The difficulty with this site is that it is mostly grease with a thin polar edge. The target offers leucines, alanines and phenylalanines on its helices, next to a flexible-looking, glycine-rich loop, while glutamines, threonines and a lysine sit among them. A binder has to cover the nonpolar surface snugly without burying polar groups that find no partner. The target is a DUF2267 domain-containing protein from Verrucomicrobiota, and the binder is a nanobody. All structures here are models, and whether a mutation helped, hurt or did nothing was computed, not measured.

Target sequence: MDQFIESLSARLNVAPEAAREAVKILLQFAQKYAAGTDFEKLIAQIPGATELLSEPVKSEGSNPLGGLLGGFLGGQTADAAKAFANLQAAGLSTPQITAFVQAFVEKSREVAGPEVIDGVIAKIPALQAFLKTA

Starting nanobody: DVQLQESGGGSVQAGGSLTLSCTASGLDNIFNVMGWYRQAPGKERELIATIFLKTLTNYKDSVQGRFIITRDNTGDNTKSTVTLQMNRLKPEDTAVYYCNTVDFVRKKQTWGQGTRVTVSS

The two are predicted to dock like this:
């Protein structure tokens, strides 16, 4: 875990504790939508990931969409908006969030292999949409 | 500031099709939801379709399967065109249609001026 977090922290000029929180938020999002064999293979390649998956989010942001769009949005769009808010609360700026998600995917491909990560991404439309847009 | 301009409204016979367009300018990030609301005479404005990023869509049940929202971002994502393809139109679809953005970063909503759609029986 420390090497995984340190790589992302250094690459993106994000404090190590903010990077750890960001990895936790992203792993918990992926767990909710992409649970299965490929997700388990990813977790096996990230030491300490099981601990992160059981930890509560340290700083929760307010849901930017809840008061405006309520329950109209599908669950994954709403969860993506909340994940964004939590990443901001962890201390990442908007450009850092964009770069961090991209770098997280790249680093995950490096440690778990492209086929495993493609399998995880295939189950997460919000991440697919992000990678296609960013 | 974000600016929205709707177009494509008009009159059509029941069963027909129309395409609405909304051009957003002044966007400075990708973390926004664009969507369409409509307001029929004497009714409250209702949200009918949204798109987040380029492909993550949601629809109100009354338009599901008939309306298709799509989005195309240009340049470095500072401009966005959202299209609402409206098929198999019914008289109850008669309304003013408003384009809308919700910005996650600023927690702010922006509205277009509206475009009128009339569906005659």
């Amino acid at each position: 875990m420390d090497q995984f977090i340190e790589s992302l922290s250094a690459r993106l000029n994000v404090a190590p504790e903010a990077a750890r929180e960001a990895v936790k938020i992203l792993l918990q999002f992926a767990q909710k939508y992409a649970a299965g064999t490929d997700f388990e293979k990813l977790i096996a390649q990230i030491p300490g990931a099981t601990e992160l998956l059981s930890e509560p989010v340290k700083s929760e942001g307010s849901n930017p969409l809840g008061g405006l769009l309520g329950g109209f949005l599908g669950g994954q769009t709403a969860d993506a908006a909340k994940a964004f808010a939590n990443l901001q609360a962890a201390g990442l700026s908007t450009p850092q969030i964009t770069a961090f998600v991209q770098a997280f995917v790249e680093k995950s491909r490096e440690v778990a292999g492209p086929e495993v990560i493609d399998g995880v991404i295939a189950k997460i439309p919000a991440l697919q949409a992000f990678l296609k847009t960013a | 500031d974000v600016q929205l301009q709707e177009s494509g409204g008009g009159s059509v016979q029941a069963g027909g099709s129309l395409t609405l367009s909304c051009t957003a300018s002044g966007l400075d990030n990708i973390f926004n939801v664009m969507g369409w609301y409509r307001q029929a005479p004497g009714k409250e404005r209702e949200l009918i379709a949204t798109i987040f990023l380029k492909t993550l869509t949601n629809y109100k049940d009354s338009v599901q399967g008939r309306f298709i929202i799509t989005r195309d971002n240009t340049g470095d994502n500072t401009k966005s065109t959202v299209t609402l393809q409206m098929n198999r139109l019914k008289p109850e679809d008669t309304a003013v249609y408003y384009c809308n953005t919700v910005d996650f970063v600023r927690k702010k909503q922006t509205w277009g001026q509206g475009t009128r759609v009339t569906v005659s029986s």

Residues are numbered sequentially along each chain as shown. In the starting model, CDR1 of the nanobody placed Ile30 and Phe31 against target residues Phe84, Thr94, Phe130, Thr133 and Ala134. CDR2 ran along target Thr77, Ala129 and Thr133 and reached the loop at Phe72 to Gly74. CDR3 put Phe104 among target Pro64, Leu65, Ala81 and Phe84.

The first variant combined two mutations, Lys54 to Leu in CDR2 and Lys107 to Arg in CDR3. Together they were predicted to boost binding, and the pair became the baseline. Lys54 had lain against target Thr133, with its backbone hydrogen-bonded there. Leu54 kept both interactions and also reached the target's Lys132. Lys107 had only touched Pro64, whereas Arg107 added side-chain hydrogen bonds to Ser62 and to the backbone of Ser62 and Asn63. Removing a positive charge near Lys132 probably suited that edge, though the two mutations were not separated.

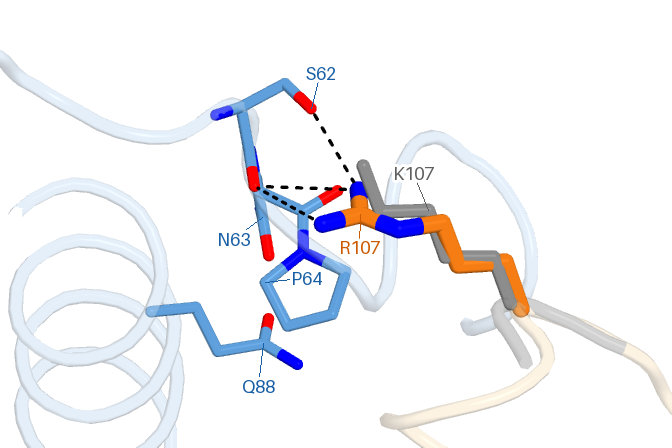
Close-up of Lys107 to Arg with target residues Ser62, Asn63, Pro64 and Gln88; the old side chain is gray, the new one orange and the target's residues blue. These views use one predicted model apiece and draw its polar contacts as dashes; the discussion ignores those that don't recur across predictions.

Next came Leu54 to Gln with Leu56 to Ile, both in CDR2. This variant was predicted to diminish binding, so the baseline stood. Leu54 had covered target Lys132 and Thr133, but Gln54 settled into no stable contact. Ile56 stayed on Pro125 and Ala126 while giving up Gln76 and Thr77. The binder's Asn77 also lost its hydrogen bond to the backbone of Thr133. The likeliest reading is that a polar side chain at 54 gave up nonpolar contact without finding a partner, but the share owed to Ile56 is unknown.

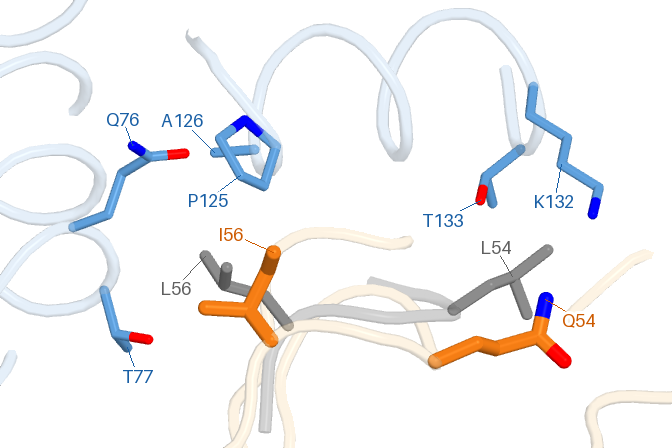
Close-up of Leu54 to Gln and Leu56 to Ile, with target residues Gln76, Thr77, Pro125, Ala126, Lys132 and Thr133.

Phe104 to Trp, in CDR3, was tried alone. The mutation was predicted to be advantageous and was carried forward. Phe104 already sat against target Pro64, Leu65, Ala81 and Phe84; Trp104 held all four and added Ala80. Nearby, the binder's Arg107 exchanged its bond to the backbone of Asn63 for one to Gln88. A larger aromatic surface presumably covered more of this nonpolar patch.

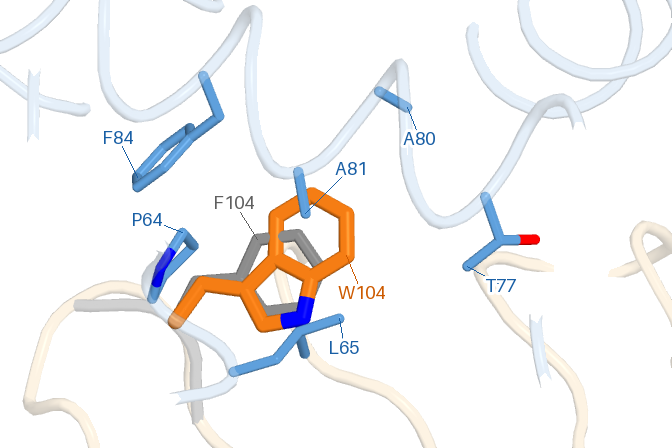
Close-up of Phe104 to Trp with target residues Pro64, Leu65, Thr77, Ala80, Ala81 and Phe84.

With Trp104 in the baseline, Phe52 to Tyr in CDR2 was predicted to destabilize the complex severely, and it was dropped. Both side chains rested on target Thr77, so the direct contact hardly changed. Elsewhere, Thr50 let go of Phe72, and Leu54 lost Lys132 and its backbone hydrogen bond to Thr133. Tyrosine's added hydroxyl gained no recorded partner, which may have carried a cost, but the contacts do not account for so large a drop.

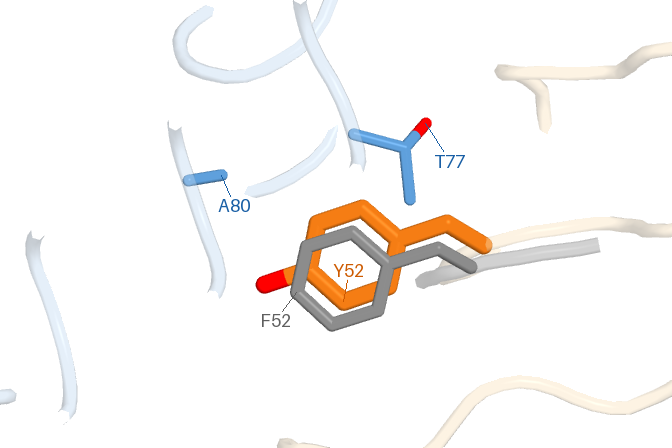
Close-up of Phe52 to Tyr with target residues Thr77 and Ala80.

A CDR1 variant paired Asn29 to Gln with Ile30 to Ala. It was predicted to diminish binding greatly, leaving the baseline in place. Asn29 had only grazed target Thr94, and Gln29 held nothing steadily. Ile30 had covered Phe130, Thr133 and Ala134, while Ala30 merely brushed Thr133. In CDR2, Leu53 shifted from Thr133 toward Ala126, and Leu54 again lost its hold on Lys132 and Thr133. Shrinking isoleucine to alanine probably left nonpolar surface uncovered, although the variant does not isolate that mutation.

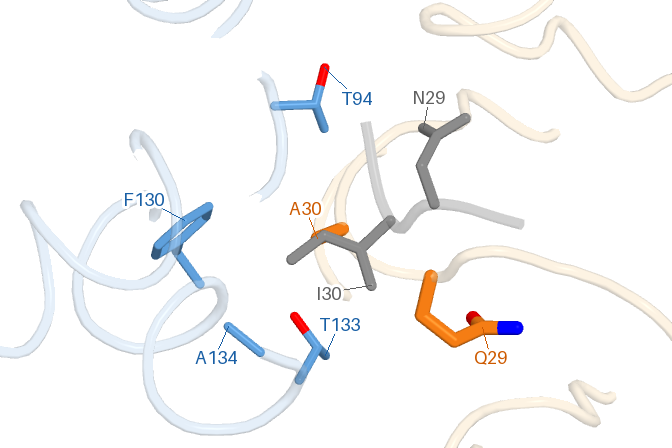
Close-up of Asn29 to Gln and Ile30 to Ala, with target residues Thr94, Phe130, Thr133 and Ala134.

Thr55 to Glu, in CDR2, was predicted to be damaging, and the baseline was kept. On paper an acid near target Lys132 looks attractive, since opposite charges attract. In the model, however, Thr55 had touched Lys132 whereas Glu55 lay against Ala129, and Leu54 lost both Lys132 and its backbone hydrogen bond to Thr133. A charge beside a small nonpolar residue, with no salt bridge formed, was likely a poor trade.

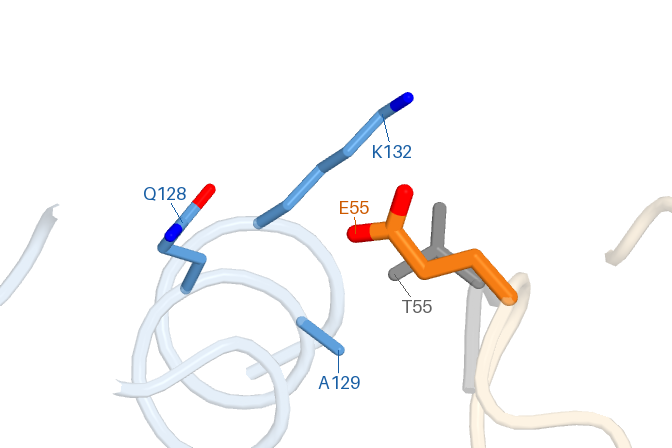
Close-up of Thr55 to Glu with target residues Gln128, Ala129 and Lys132.

Position 29 was revisited with Asn29 to Tyr alone, which was predicted to destabilize the complex strongly. The baseline did not change. Asn29 had skimmed target Thr94; Tyr29 skimmed Thr133 instead. Its neighbors paid: Ile30 lost Ala134, Leu53 lost Thr133 and Leu54 lost Lys132, while Arg107 regained a bond to the backbone of Asn63. The bulky ring probably disturbed nearby packing without earning much contact itself.

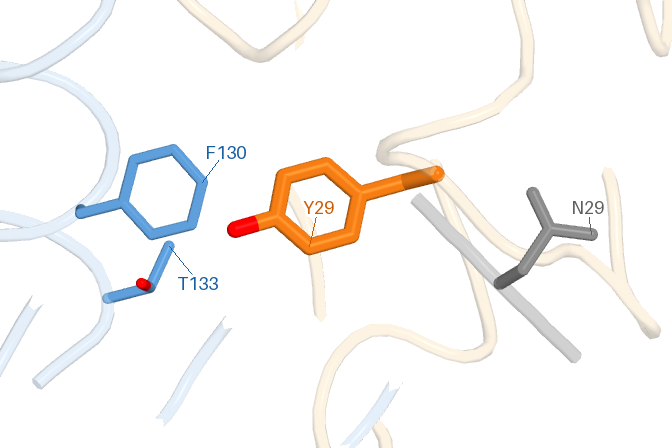
Close-up of Asn29 to Tyr with target residues Phe130 and Thr133, the old binder laid onto the new pose.

Another variant joined Leu54 to Lys with Trp104 to Tyr. Binding was predicted to fall sharply, and neither mutation was kept. Lys54 retained the backbone hydrogen bond to target Thr133 but no longer lay against Lys132 or Thr133. Tyr104 held Leu65 and Ala81 and picked up Asn63, but gave up Pro64, Ala80 and Phe84. Restoring a positive charge near Lys132 and shrinking the aromatic surface at 104 could each have hurt; their shares cannot be divided.

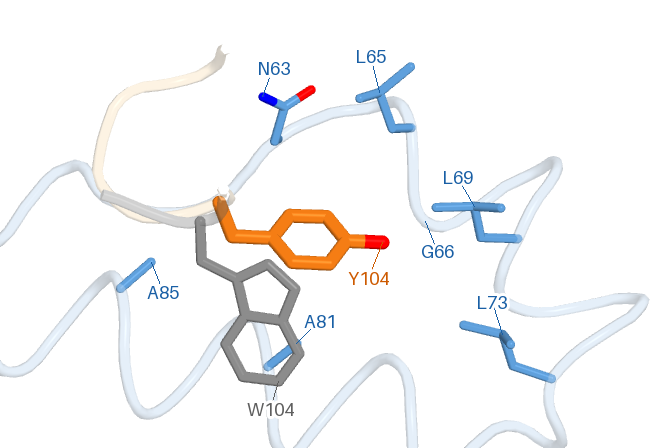
Close-up of Trp104 to Tyr with target residues Asn63, Leu65, Gly66, Leu69, Leu73, Ala81 and Ala85, the old binder laid onto the new pose.

Arg107 to Tyr, on its own in CDR3, was predicted to diminish binding, so arginine stayed. This is a puzzling case, because Tyr107 reproduced every listed contact of Arg107: the bond to the backbone of target Ser62, the packing on Pro64 and the hydrogen bond to Gln88. Only Trp104 changed, losing Pro64. The contacts offer little explanation beyond that.

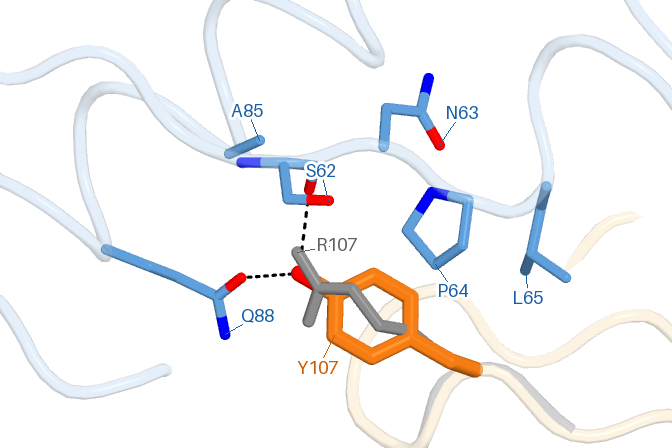
Close-up of Arg107 to Tyr with target residues Ser62, Asn63, Pro64, Leu65, Ala85 and Gln88.

Leu53 to Phe in CDR2 was then combined with Arg107 to Trp in CDR3, and the pair was predicted to be damaging. The baseline held. Phe53 kept all of leucine's partners, target Ala129, Phe130 and Thr133. Trp107 kept the bond to the backbone of Ser62 and gained packing on Asn63 and Ala81, but lost the hydrogen bond to Gln88. Val33 and Leu47 both came away from Leu69. Tryptophan's inability to replace the bond to Gln88 may have mattered, though Phe53 could share the blame.

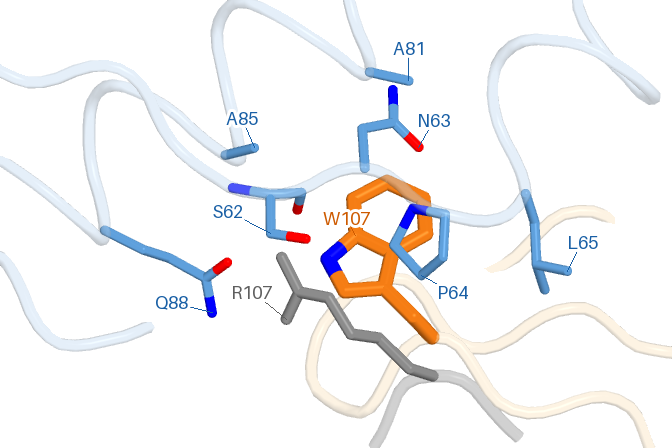
Close-up of Arg107 to Trp with target residues Ser62, Asn63, Pro64, Leu65, Ala81, Ala85 and Gln88.

Phe31 to Glu in CDR1 was paired with Asn58 to Trp in CDR2. The variant was predicted to be severely damaging and was set aside. In the baseline, Phe31 sat against target Phe84, Thr94 and Phe130, and Asn58 against Phe72 and Leu73. The model could not place the altered binder reliably, so there are no new contacts to interpret. A negative charge facing two phenylalanines is a plausible cause, but Trp58 was not tested separately.

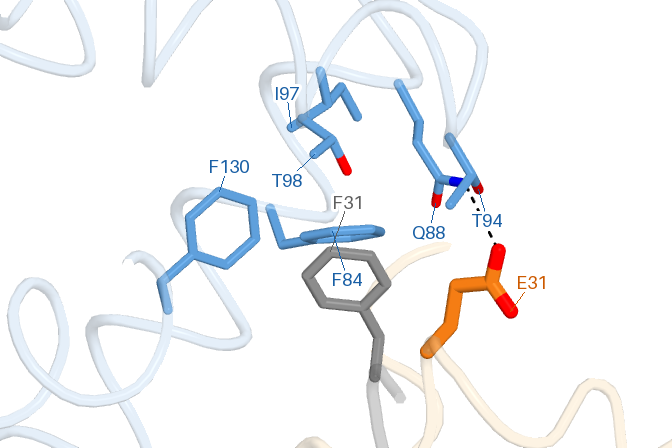
Close-up of Phe31 to Glu with target residues Phe84, Gln88, Thr94, Ile97, Thr98 and Phe130.

Leu53 to Tyr, tried alone, was predicted to destabilize the complex markedly, and leucine remained. Tyr53 kept only target Ala129 where Leu53 had also covered Phe130 and Thr133. Ile30 lost Phe130 and Ala134 as well, and Leu47 lost Leu69. The larger, more polar side chain seems to have fitted this nonpolar spot poorly.

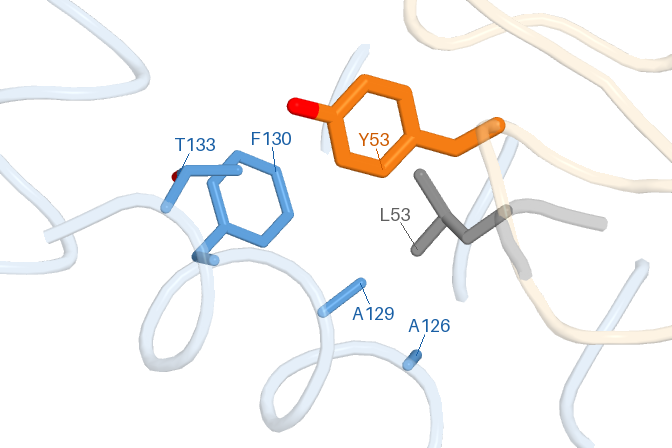
Close-up of Leu53 to Tyr with target residues Ala126, Ala129, Phe130 and Thr133.

Asn58 to Met and Tyr59 to Trp, both in CDR2, were predicted to be tolerated together, with binding essentially unchanged. The baseline was not replaced. Met58 kept target Phe72 and Leu73 and added Gly74, while Trp59, like Tyr59, only grazed Phe72. Against that, Thr50 lost Phe72 and Leu73, and Arg107 lost its bond to Gln88. These gains and losses may roughly have cancelled.

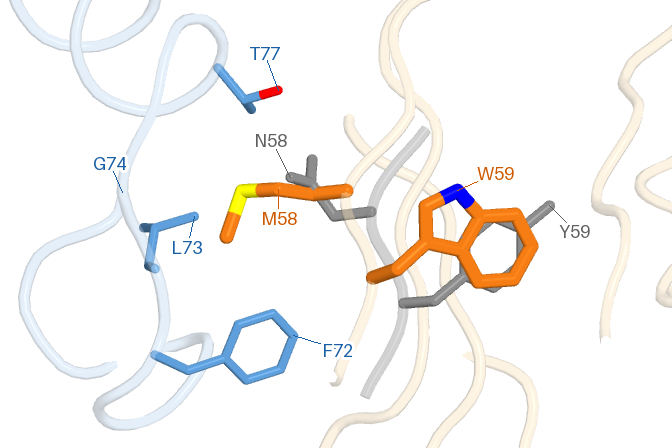
Close-up of Asn58 to Met and Tyr59 to Trp, with target residues Phe72, Leu73, Gly74 and Thr77.

Phe52 to Tyr returned, now alongside Trp104 to Ile. The combination was predicted to diminish binding heavily, and the baseline stayed. Tyr52 again touched target Thr77, as phenylalanine had. Ile104 held Pro64, Leu65 and Phe84 but lost Ala80 and Ala81, and Arg107 lost its bond to Gln88. Isoleucine's smaller, nonaromatic side chain probably covered less, yet Tyr52 had already been damaging alone, so the effect of Ile104 remains unresolved.

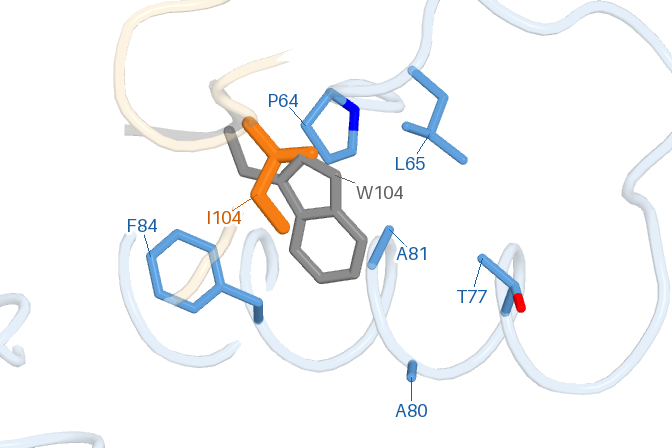
Close-up of Trp104 to Ile with target residues Pro64, Leu65, Thr77, Ala80, Ala81 and Phe84.

In CDR1, Val33 to Leu was predicted to be highly damaging and was not adopted. Val33 had touched target Leu69; Leu33 reached Leu65 and Leu73 instead. Leu53 even gained a backbone hydrogen bond to Thr133, but it lost its packing there, Ile30 lost Ala134 and Leu54 lost Lys132. The added bulk possibly pushed neighboring contacts out of place, so more local contact did not mean a better prediction.

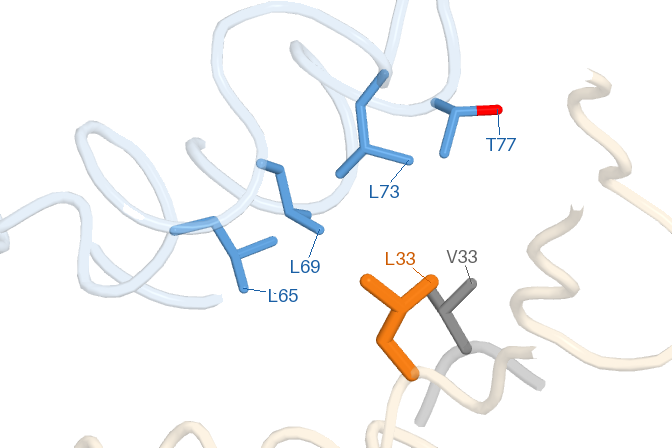
Close-up of Val33 to Leu with target residues Leu65, Leu69, Leu73 and Thr77.

Val33 to Thr was combined with Val102 to Leu in CDR3. The pair was predicted to be advantageous and replaced the baseline. Thr33 only brushed target Leu65 where Val33 had packed on Leu69, and Leu102 stayed on Leu65 as Val102 had. Thr50 lost Phe72, Phe52 lost Thr77 and Gln109 lost Leu68. The contacts therefore do not explain the gain, nor which mutation supplied it.

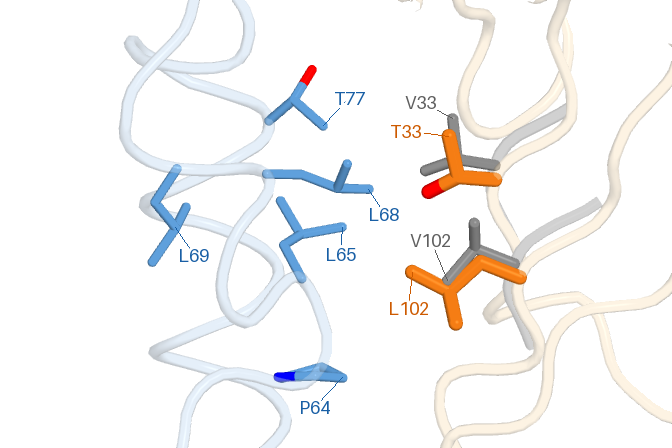
Close-up of Val33 to Thr and Val102 to Leu, with target residues Pro64, Leu65, Leu68, Leu69 and Thr77.

That variant was the best overall, and its binding was predicted to be far stronger than the starting design's. It carried Thr33, Leu54, Leu102, Trp104 and Arg107.

Final nanobody: DVQLQESGGGSVQAGGSLTLSCTASGLDNIFNTMGWYRQAPGKERELIATIFLLTLTNYKDSVQGRFIITRDNTGDNTKSTVTLQMNRLKPEDTAVYYCNTLDWVRRKQTWGQGTRVTVSS

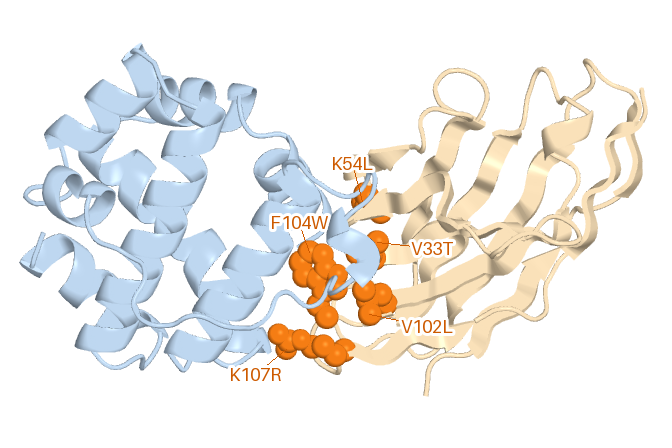
The whole final complex, with the target pale blue, the binder pale orange and the side chains that differ from the start shown as orange spheres.

Overall, the predictions favor a binder that is nonpolar across its center and selectively polar at its edge. At 104, a large aromatic did best: Trp beat Phe in a direct comparison, while Tyr and Ile appeared only in losing pairs. At 53, leucine suited target Ala129, Phe130 and Thr133; Tyr was clearly unfavorable, and Phe was never isolated. Leucine also looks right at 54, beside Lys132 and Thr133, although every change there came with another mutation. Phe52 should stay free of tyrosine's hydroxyl. Ile30 and Phe31 are best kept as nonpolar cover for Phe130 and its neighbors, with the caution that their replacements were tested only in pairs.

At 107, arginine is the favored choice near Ser62, Pro64 and Gln88, even though matching its contacts was not enough for tyrosine. Position 58 can apparently take Asn or Met, the latter seen only with Trp59. Things to avoid are a bulky ring at 29, leucine at 33 and an acid at 55, where the nearby lysine did not rescue it. Thr33 with Leu102 is worth keeping as a pair until the two are tested apart.